Client: The target is bacteriophage lambda head decoration protein D: MSQLPRVFEESFVPDKLIAGNTQIVTSNETLLSGQNLKRGAVVGKITASGKVTLSASAASDGSQTPYGVLLDDYDATAGDLANCGVLVQAEVNERALILGAGHTLASVKAAFRALGIFVKPSNPA

The starting nanobody, numbered sequentially like the target, is: QVQLVESGGGLVQPGGSLRLSCAASGFTSDIEGMAWFRQAPGKEREGVSWLNTDDDRTTYVDSVKDRFTISRHNANNTVYLQMNMLKPEDTAIYYCAASRAYYHHTRPELYQYWGQGTQVTVSS

Predicted complex (target, then binder):
């Protein structure tokens, strides 16, 4: 018996996105319609509307620049989705990130460092 | 690495049908969305139909809704576009595209992987 005698021991599986015990800062964002994104998706912010979308490096609306990381799965296929949780400061596991077209770990890591998001190598939980 | 290869294009009369195929190979487990795009002569490439590979939900632009059906066959890693009631304005090069996240947007820069395209010509 390696755990406390609770039925819910599996609920303490370490979070694969969050890579440490440092302070986490989140922001509520509107996810642009037409997307179904998973936890760990790297989003950028569209300058004109302030909405977030998966960051693609070839975009030209501002969202090409990584802004943060989605905290949960969000389904905006039926329309814009308000109150989506986005990590804007955190230590994150690199293997948990979902990168949009044209981005690499190197490009995202560089952009995130200026924002206070630190991308770390994957470690066993 | 994902490779996409389209087939099934050709010449067809107005009102006719074609079935396009997109064979996917490589590490397809990362793919969350598949789409068909088309590009008519002198026009921008535009999205036509979208498939969410998690739950098989489909989306279509209004101009092809009820005429085109996107579907897939997981055993062959193949996505299809059944095109019925074809019109001259459907004439284009049709491209298969894939992304690591589901989108139903017409912006090509959102998609990581592309096929080389297959020509569809609708004329009498």
């Amino acid at each position: 018996m390696s755990q406390l005698p609770r039925v819910f021991e599996e609920s303490f599986v370490p979070d694969k996105l969050i890579a440490g015990n440092t302070q986490i800062v989140t922001s509520n964002e509107t996810l642009l319609s037409g997307q179904n994104l998973k936890r760990g998706a790297v989003v950028g912010k569209i300058t004109a509307s302030g909405k977030v979308t998966l960051s693609a490096s070839a975009a030209s609306d501002g969202s090409q620049t990584p802004y943060g990381v989605l905290l949960d799965d969000y389904d905006a296929t039926a329309g814009d989705l308000a109150n989506c949780g986005v990590l804007v400061q955190a230590e994150v596991n690199e293997r948990a990130l979902i990168l949009g077209a044209g981005h690499t770990l190197a490009s995202v890591k560089a952009a995130f460092r200026a924002l206070g998001i630190f991308v770390k190598p994957s470690n066993p939980a | 690495q994902v490779q996409l290869v389209e087939s099934g294009g050709g010449l067809v009369q107005p009102g006719g049908s074609l079935r396009l195929s997109c064979a996917a190979s490589g590490f397809t487990s990362d793919i969350e969305g598949m789409a068909w795009f088309r590009q008519a002569p002198g026009k921008e490439r535009e999205g036509v139909s979208w498939l969410n590979t998690d739950d098989d939900r489909t989306t279509y632009v209004d101009s092809v809704k009820d005429r085109f059906t996107i579907s897939r066959h997981n055993a062959n890693n193949t996505v299809y576009l059944q095109m019925n009631m074809l019109k001259p304005e459907d004439t284009a090069i049709y491209y298969c595209a894939a992304s690591r996240a589901y989108y139903h947007h017409t912006r090509p820069e959102l998609y990581q992987y592309w096929g080389q395209g297959t020509q569809v010509t609708v004329s009498s």

Consultant: Every structure and outcome here is a computer prediction, with nothing measured in a lab.

Client: What does R57K/H104N in the binder do to affinity?

Consultant: It raises predicted affinity greatly. In CDR2, K57 gives up arginine's salt bridge to target D75 and hydrogen bond to target T77. In CDR3, N104 keeps histidine's hydrogen bonds to the target backbone at G34 and T77, but stops resting against T77. Binder R107 gains a hydrogen bond to target T53, while binder H105 loses one to target S33. The smaller asparagine may fit these loops better, though neither mutation is tested alone. Both carry forward.

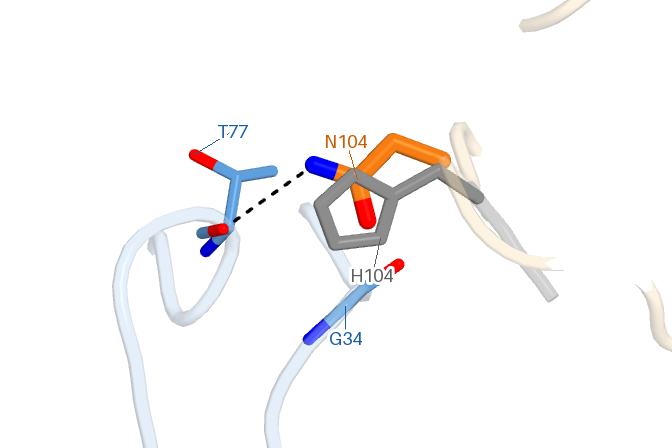
Binder H104N beside target G34 and T77, with the old side chain gray, the new one orange and target residues blue. In every panel, a dashed line is a polar contact in that particular model; the description keeps to bonds found in a majority of the models.

Client: Does N104S make this a weaker binder?

Consultant: Yes, it is predicted to be weaker. Serine keeps the backbone pairing with target G34 but loses the packing there and the hydrogen bond to target T77, perhaps because it is too short to reach. N104 stays.

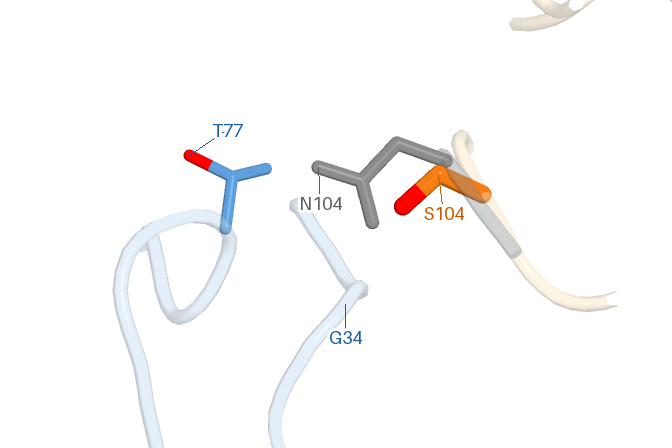
Binder N104S beside target G34 and T77.

Client: True or false: R100Y strengthens binding.

Consultant: False; modelled binding gets much weaker. R100, in CDR3, lies against target I98 and hydrogen-bonds to the backbone of target L99. The variant has no reliable docked position, so blaming the loss of those contacts is only an inference.

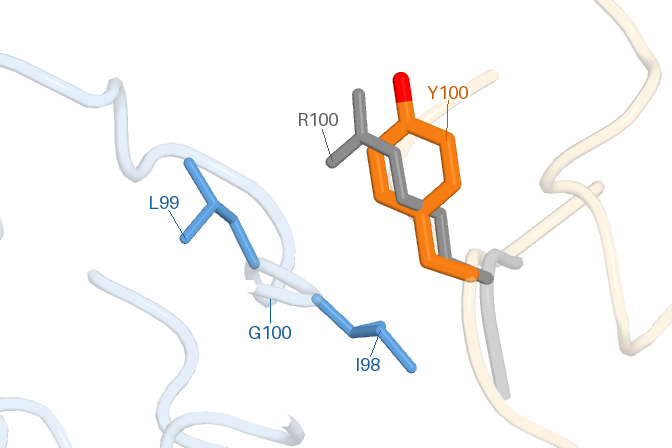
Binder R100Y near target I98, L99 and G100.

Client: What does N104I do to affinity?

Consultant: It reduces predicted affinity. Isoleucine keeps the backbone pairing with target G34 and presses against G34 and T77, but the hydrogen bond to T77 goes. Serine loses that bond too, suggesting that nonpolar contact cannot replace a polar group of the right reach.

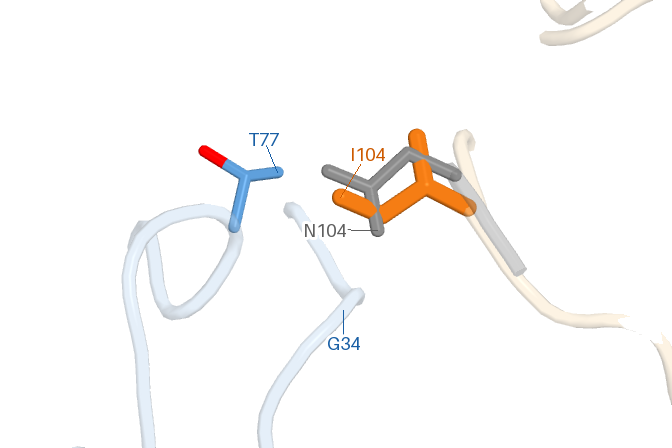
Binder N104I beside target G34 and T77.

Client: Does E32Q/R100Y/Y103L weaken the binder?

Consultant: No, it is predicted to be stronger, and becomes the best design so far. Q32, in CDR1, settles against target K38, which glutamate only grazes. L103, in CDR3, covers target Q35 and L54 as tyrosine does. Y100 only brushes target I98 and L99, without arginine's hydrogen bond. Since R100Y alone does badly, its companions apparently compensate, but their shares cannot be separated.

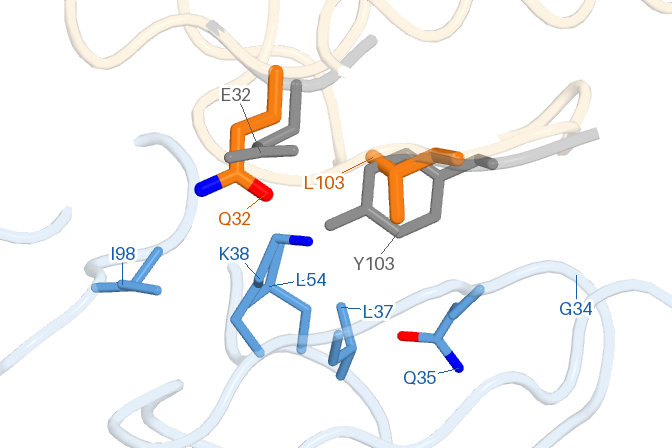
Binder Y103L and E32Q with target residues including Q35, K38 and L54.

Client: True or false: Y100R/R107Y strengthens binding.

Consultant: False; expected binding drops sharply, and no dependable complex emerges. R107, in CDR3, forms a salt bridge with target D61 that neutral tyrosine cannot make. That is the likelier culprit, since earlier designs accommodate R100, but the mutations are not separated.

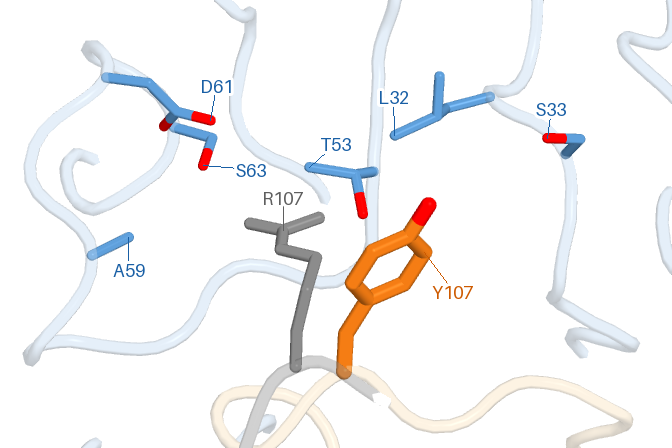
Binder R107Y, overlaid on the earlier design's pose, near target residues including T53 and D61.

Client: What does Y102L/Y111F do to affinity?

Consultant: It cuts predicted affinity heavily, leaving the binder's placement uncertain. Both positions are in CDR3. Y102 pairs backbones with target N36 and lies against N36 and T77, whereas Y111 only skims target A101. Losing the ring at 102 is a plausible cause, though either mutation could contribute.

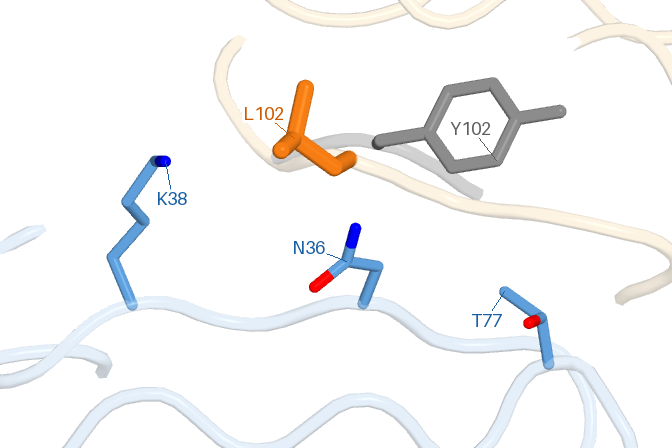
Binder Y102L near target N36, K38 and T77.

Client: Does Y111E make it a weaker binder?

Consultant: Yes, weaker in the prediction. Glutamate skims target A101 just as tyrosine does, but binder L103 loses its contact with target L54 and binder H105 its bond to target S33, while binder R107 gains one to target T53. The effect may be indirect, through the shape of CDR3.

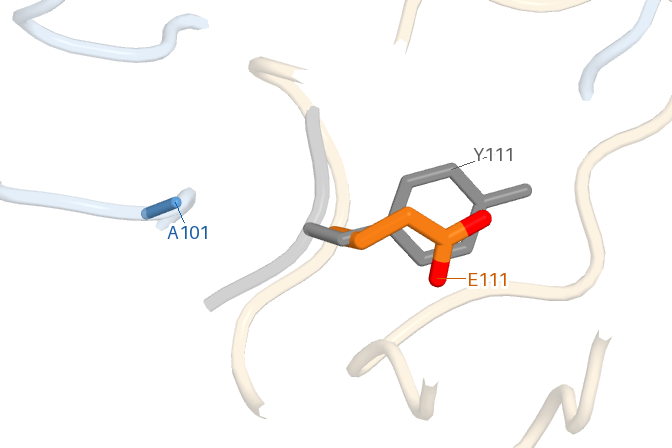
Binder Y111E near target A101.

Client: True or false: Y102T strengthens binding.

Consultant: False; computed binding gets far weaker, with no trustworthy docking. This time position 102 changes alone. Short, branched threonine probably cannot replace the broad ring lying across target N36 and T77.

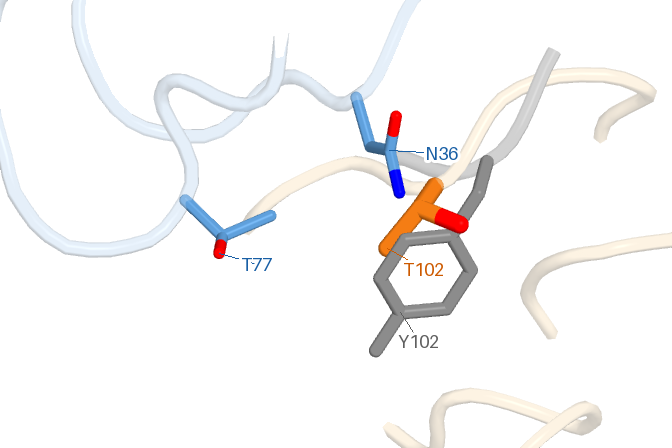
Binder Y102T beside target N36 and T77.

Client: What does L103Y/H105G do to affinity?

Consultant: It lowers predicted affinity. Y103 keeps contact with target Q35 but trades the hydrophobic target L54 for G34. Nearby in CDR3, G105 loses histidine's packing against target G34 and its hydrogen bond to the backbone of target S33. Either loss could matter, and glycine may also loosen the loop.

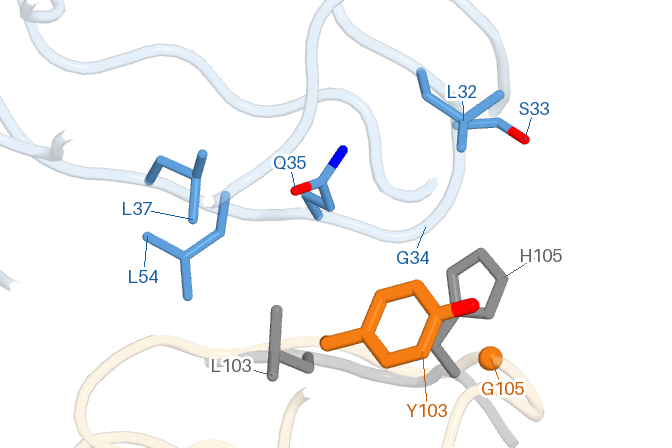
Binder L103Y/H105G with target residues including S33, G34, Q35 and L54.

Client: Does S99G/Y102P/L110I weaken the binder?

Consultant: Yes, it is predicted to be far weaker, with no convincing bound arrangement. In CDR3, S99 and L110 have only glancing contacts, both including target L54. Proline at 102 removes both the aromatic ring and the backbone NH, which could disrupt the pairing with target N36. That fits the other variants at 102, without clearing the accompanying mutations.

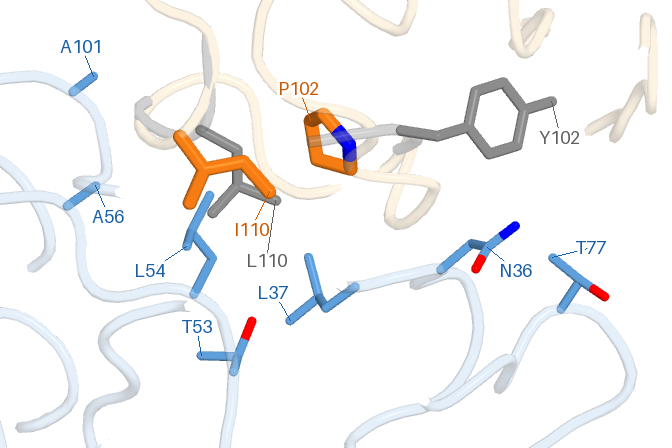
Binder Y102P and L110I with target residues including N36, L54 and T77.

Client: True or false: L103R strengthens binding.

Consultant: False; predicted binding falls steeply, and the binder cannot be placed reliably. Leucine sits against target Q35 and L54, and burying a charge on that partly hydrophobic patch is probably costly.

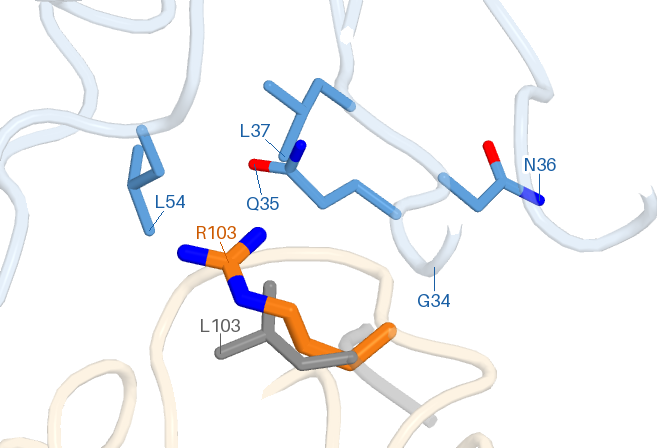
Binder L103R, overlaid on the earlier design's pose, near target residues including Q35, L37 and L54.

Client: What does L103F do to affinity?

Consultant: It raises predicted affinity greatly, giving the best design so far. Phenylalanine keeps leucine's contacts with target Q35 and L54 and also reaches target L37. Binder L110 now nestles against target L54, and binder R107 swaps its salt bridge with target D61 for a hydrogen bond to target T53. Binder Q32 loosens from target K38, and binder H105 loses its bond to target S33. Fuller coverage of the two target leucines seems to outweigh those losses.

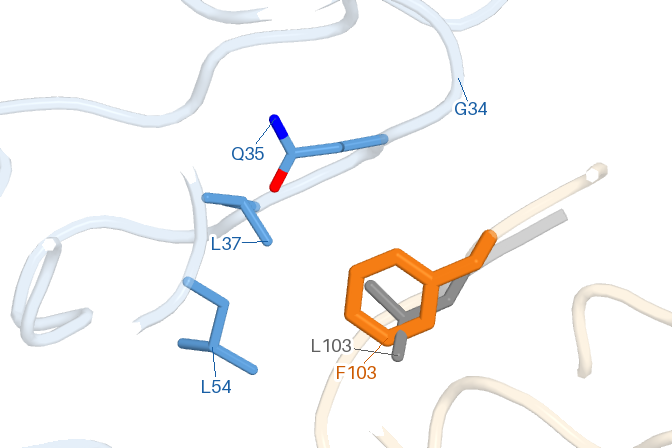
Binder L103F beside target G34, Q35, L37 and L54.

Client: Does Y111S make this a weaker binder?

Consultant: Yes, much weaker as modelled. Either side chain hardly reaches target A101, so direct contact does not explain it. Binder L110 loses its packing against target L54, although binder R107 gains some against target G34. As with Y111E, the tyrosine may be needed to brace CDR3.

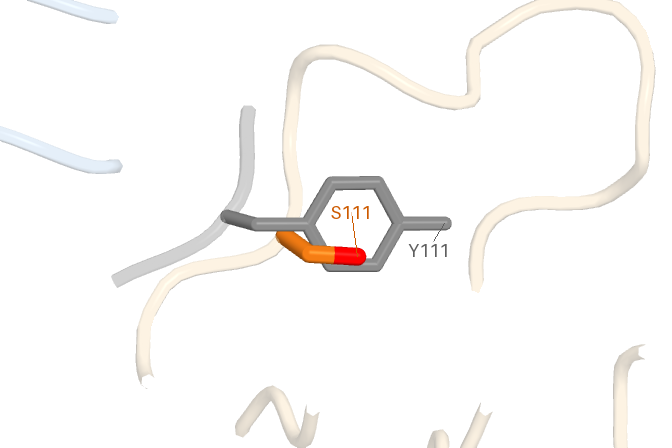
Binder Y111S, with no target residue close enough to be drawn.

Client: True or false: Q32S/F103Y/E109G strengthens binding.

Consultant: False; predicted binding is far weaker, and the docking is unresolved. Q32 and CDR3's E109 touch the target only lightly, while F103 covers target Q35, L37 and L54. An added hydroxyl may suit those leucines poorly, but earlier designs do dock with Y103, so it cannot take the blame alone.

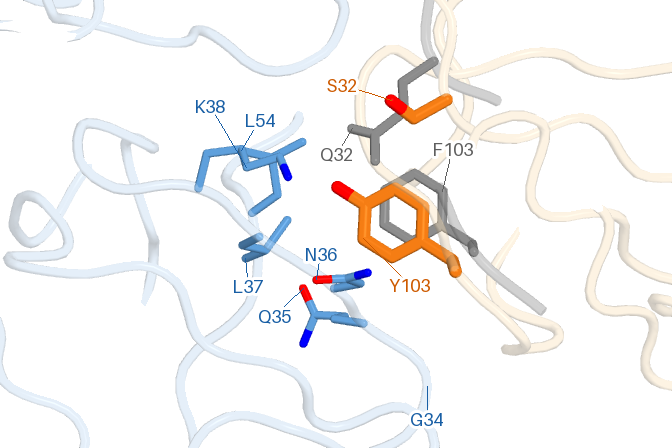
Binder F103Y and Q32S with target residues including Q35, L37, K38 and L54.

Client: What does R107Y/Y111F do to affinity?

Consultant: It reduces expected affinity severely, with no credible complex. R107 lies against target T53 and hydrogen-bonds to it, which a rigid ring may not manage. Y111, only grazing target A101, loses its hydroxyl. Each mutation appears in another poor variant, but neither is tested alone.

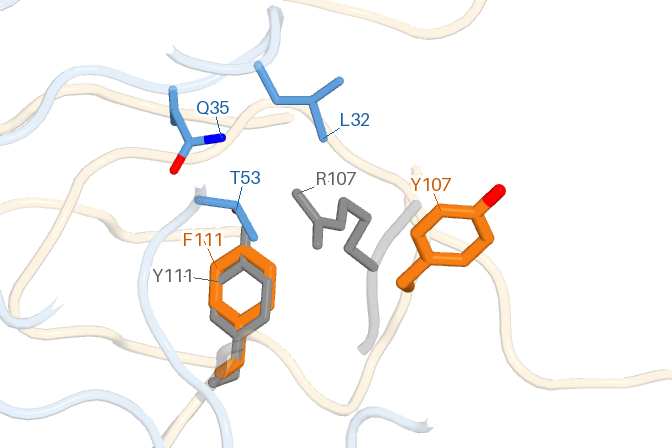
Binder R107Y/Y111F with target L32, Q35 and T53.

Client: Which design is best overall?

Consultant: The one carrying E32Q/R57K/R100Y/Y103F/H104N, predicted to bind far better than the start, with a confidently modelled interface: QVQLVESGGGLVQPGGSLRLSCAASGFTSDIQGMAWFRQAPGKEREGVSWLNTDDDKTTYVDSVKDRFTISRHNANNTVYLQMNMLKPEDTAIYYCAASYAYFNHTRPELYQYWGQGTQVTVSS

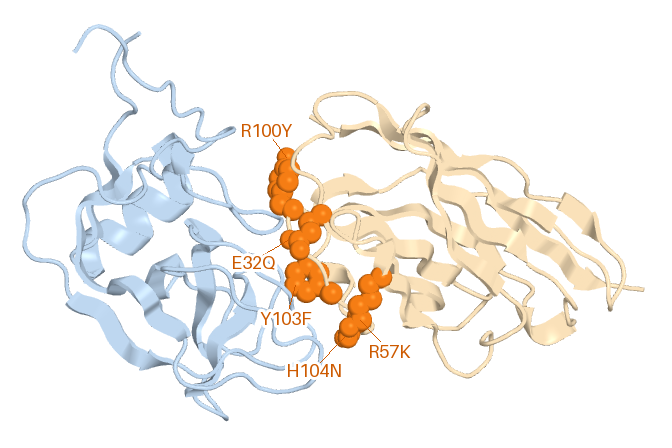
The final complex, with the target pale blue, the binder pale orange and side chains that differ from the start as orange spheres.

Client: What does this target want from a binder?

Consultant: The predictions favor a CDR3 that pairs with the backbone of the target's loops and covers the neighboring leucines. At its core are tyrosine at 102, across target N36 and T77; a nonpolar ring at 103, against target Q35, L37 and L54; and a compact polar asparagine at 104, bonding to the target backbone at G34 and T77.

Around them, binder D54 forms a salt bridge with target K38, binder R107 bonds to target T53, binder L110 meets target L54, and binder Q112 bonds to the backbone of target L99. The predictions also favor keeping binder Y111, despite its scant contact.

They disfavor losing the ring at 102, arginine at 103, serine or isoleucine at 104, and serine or glutamate at 111. Tyrosine at 107 and glycine at 105 also look risky, though that evidence comes only from combined mutations.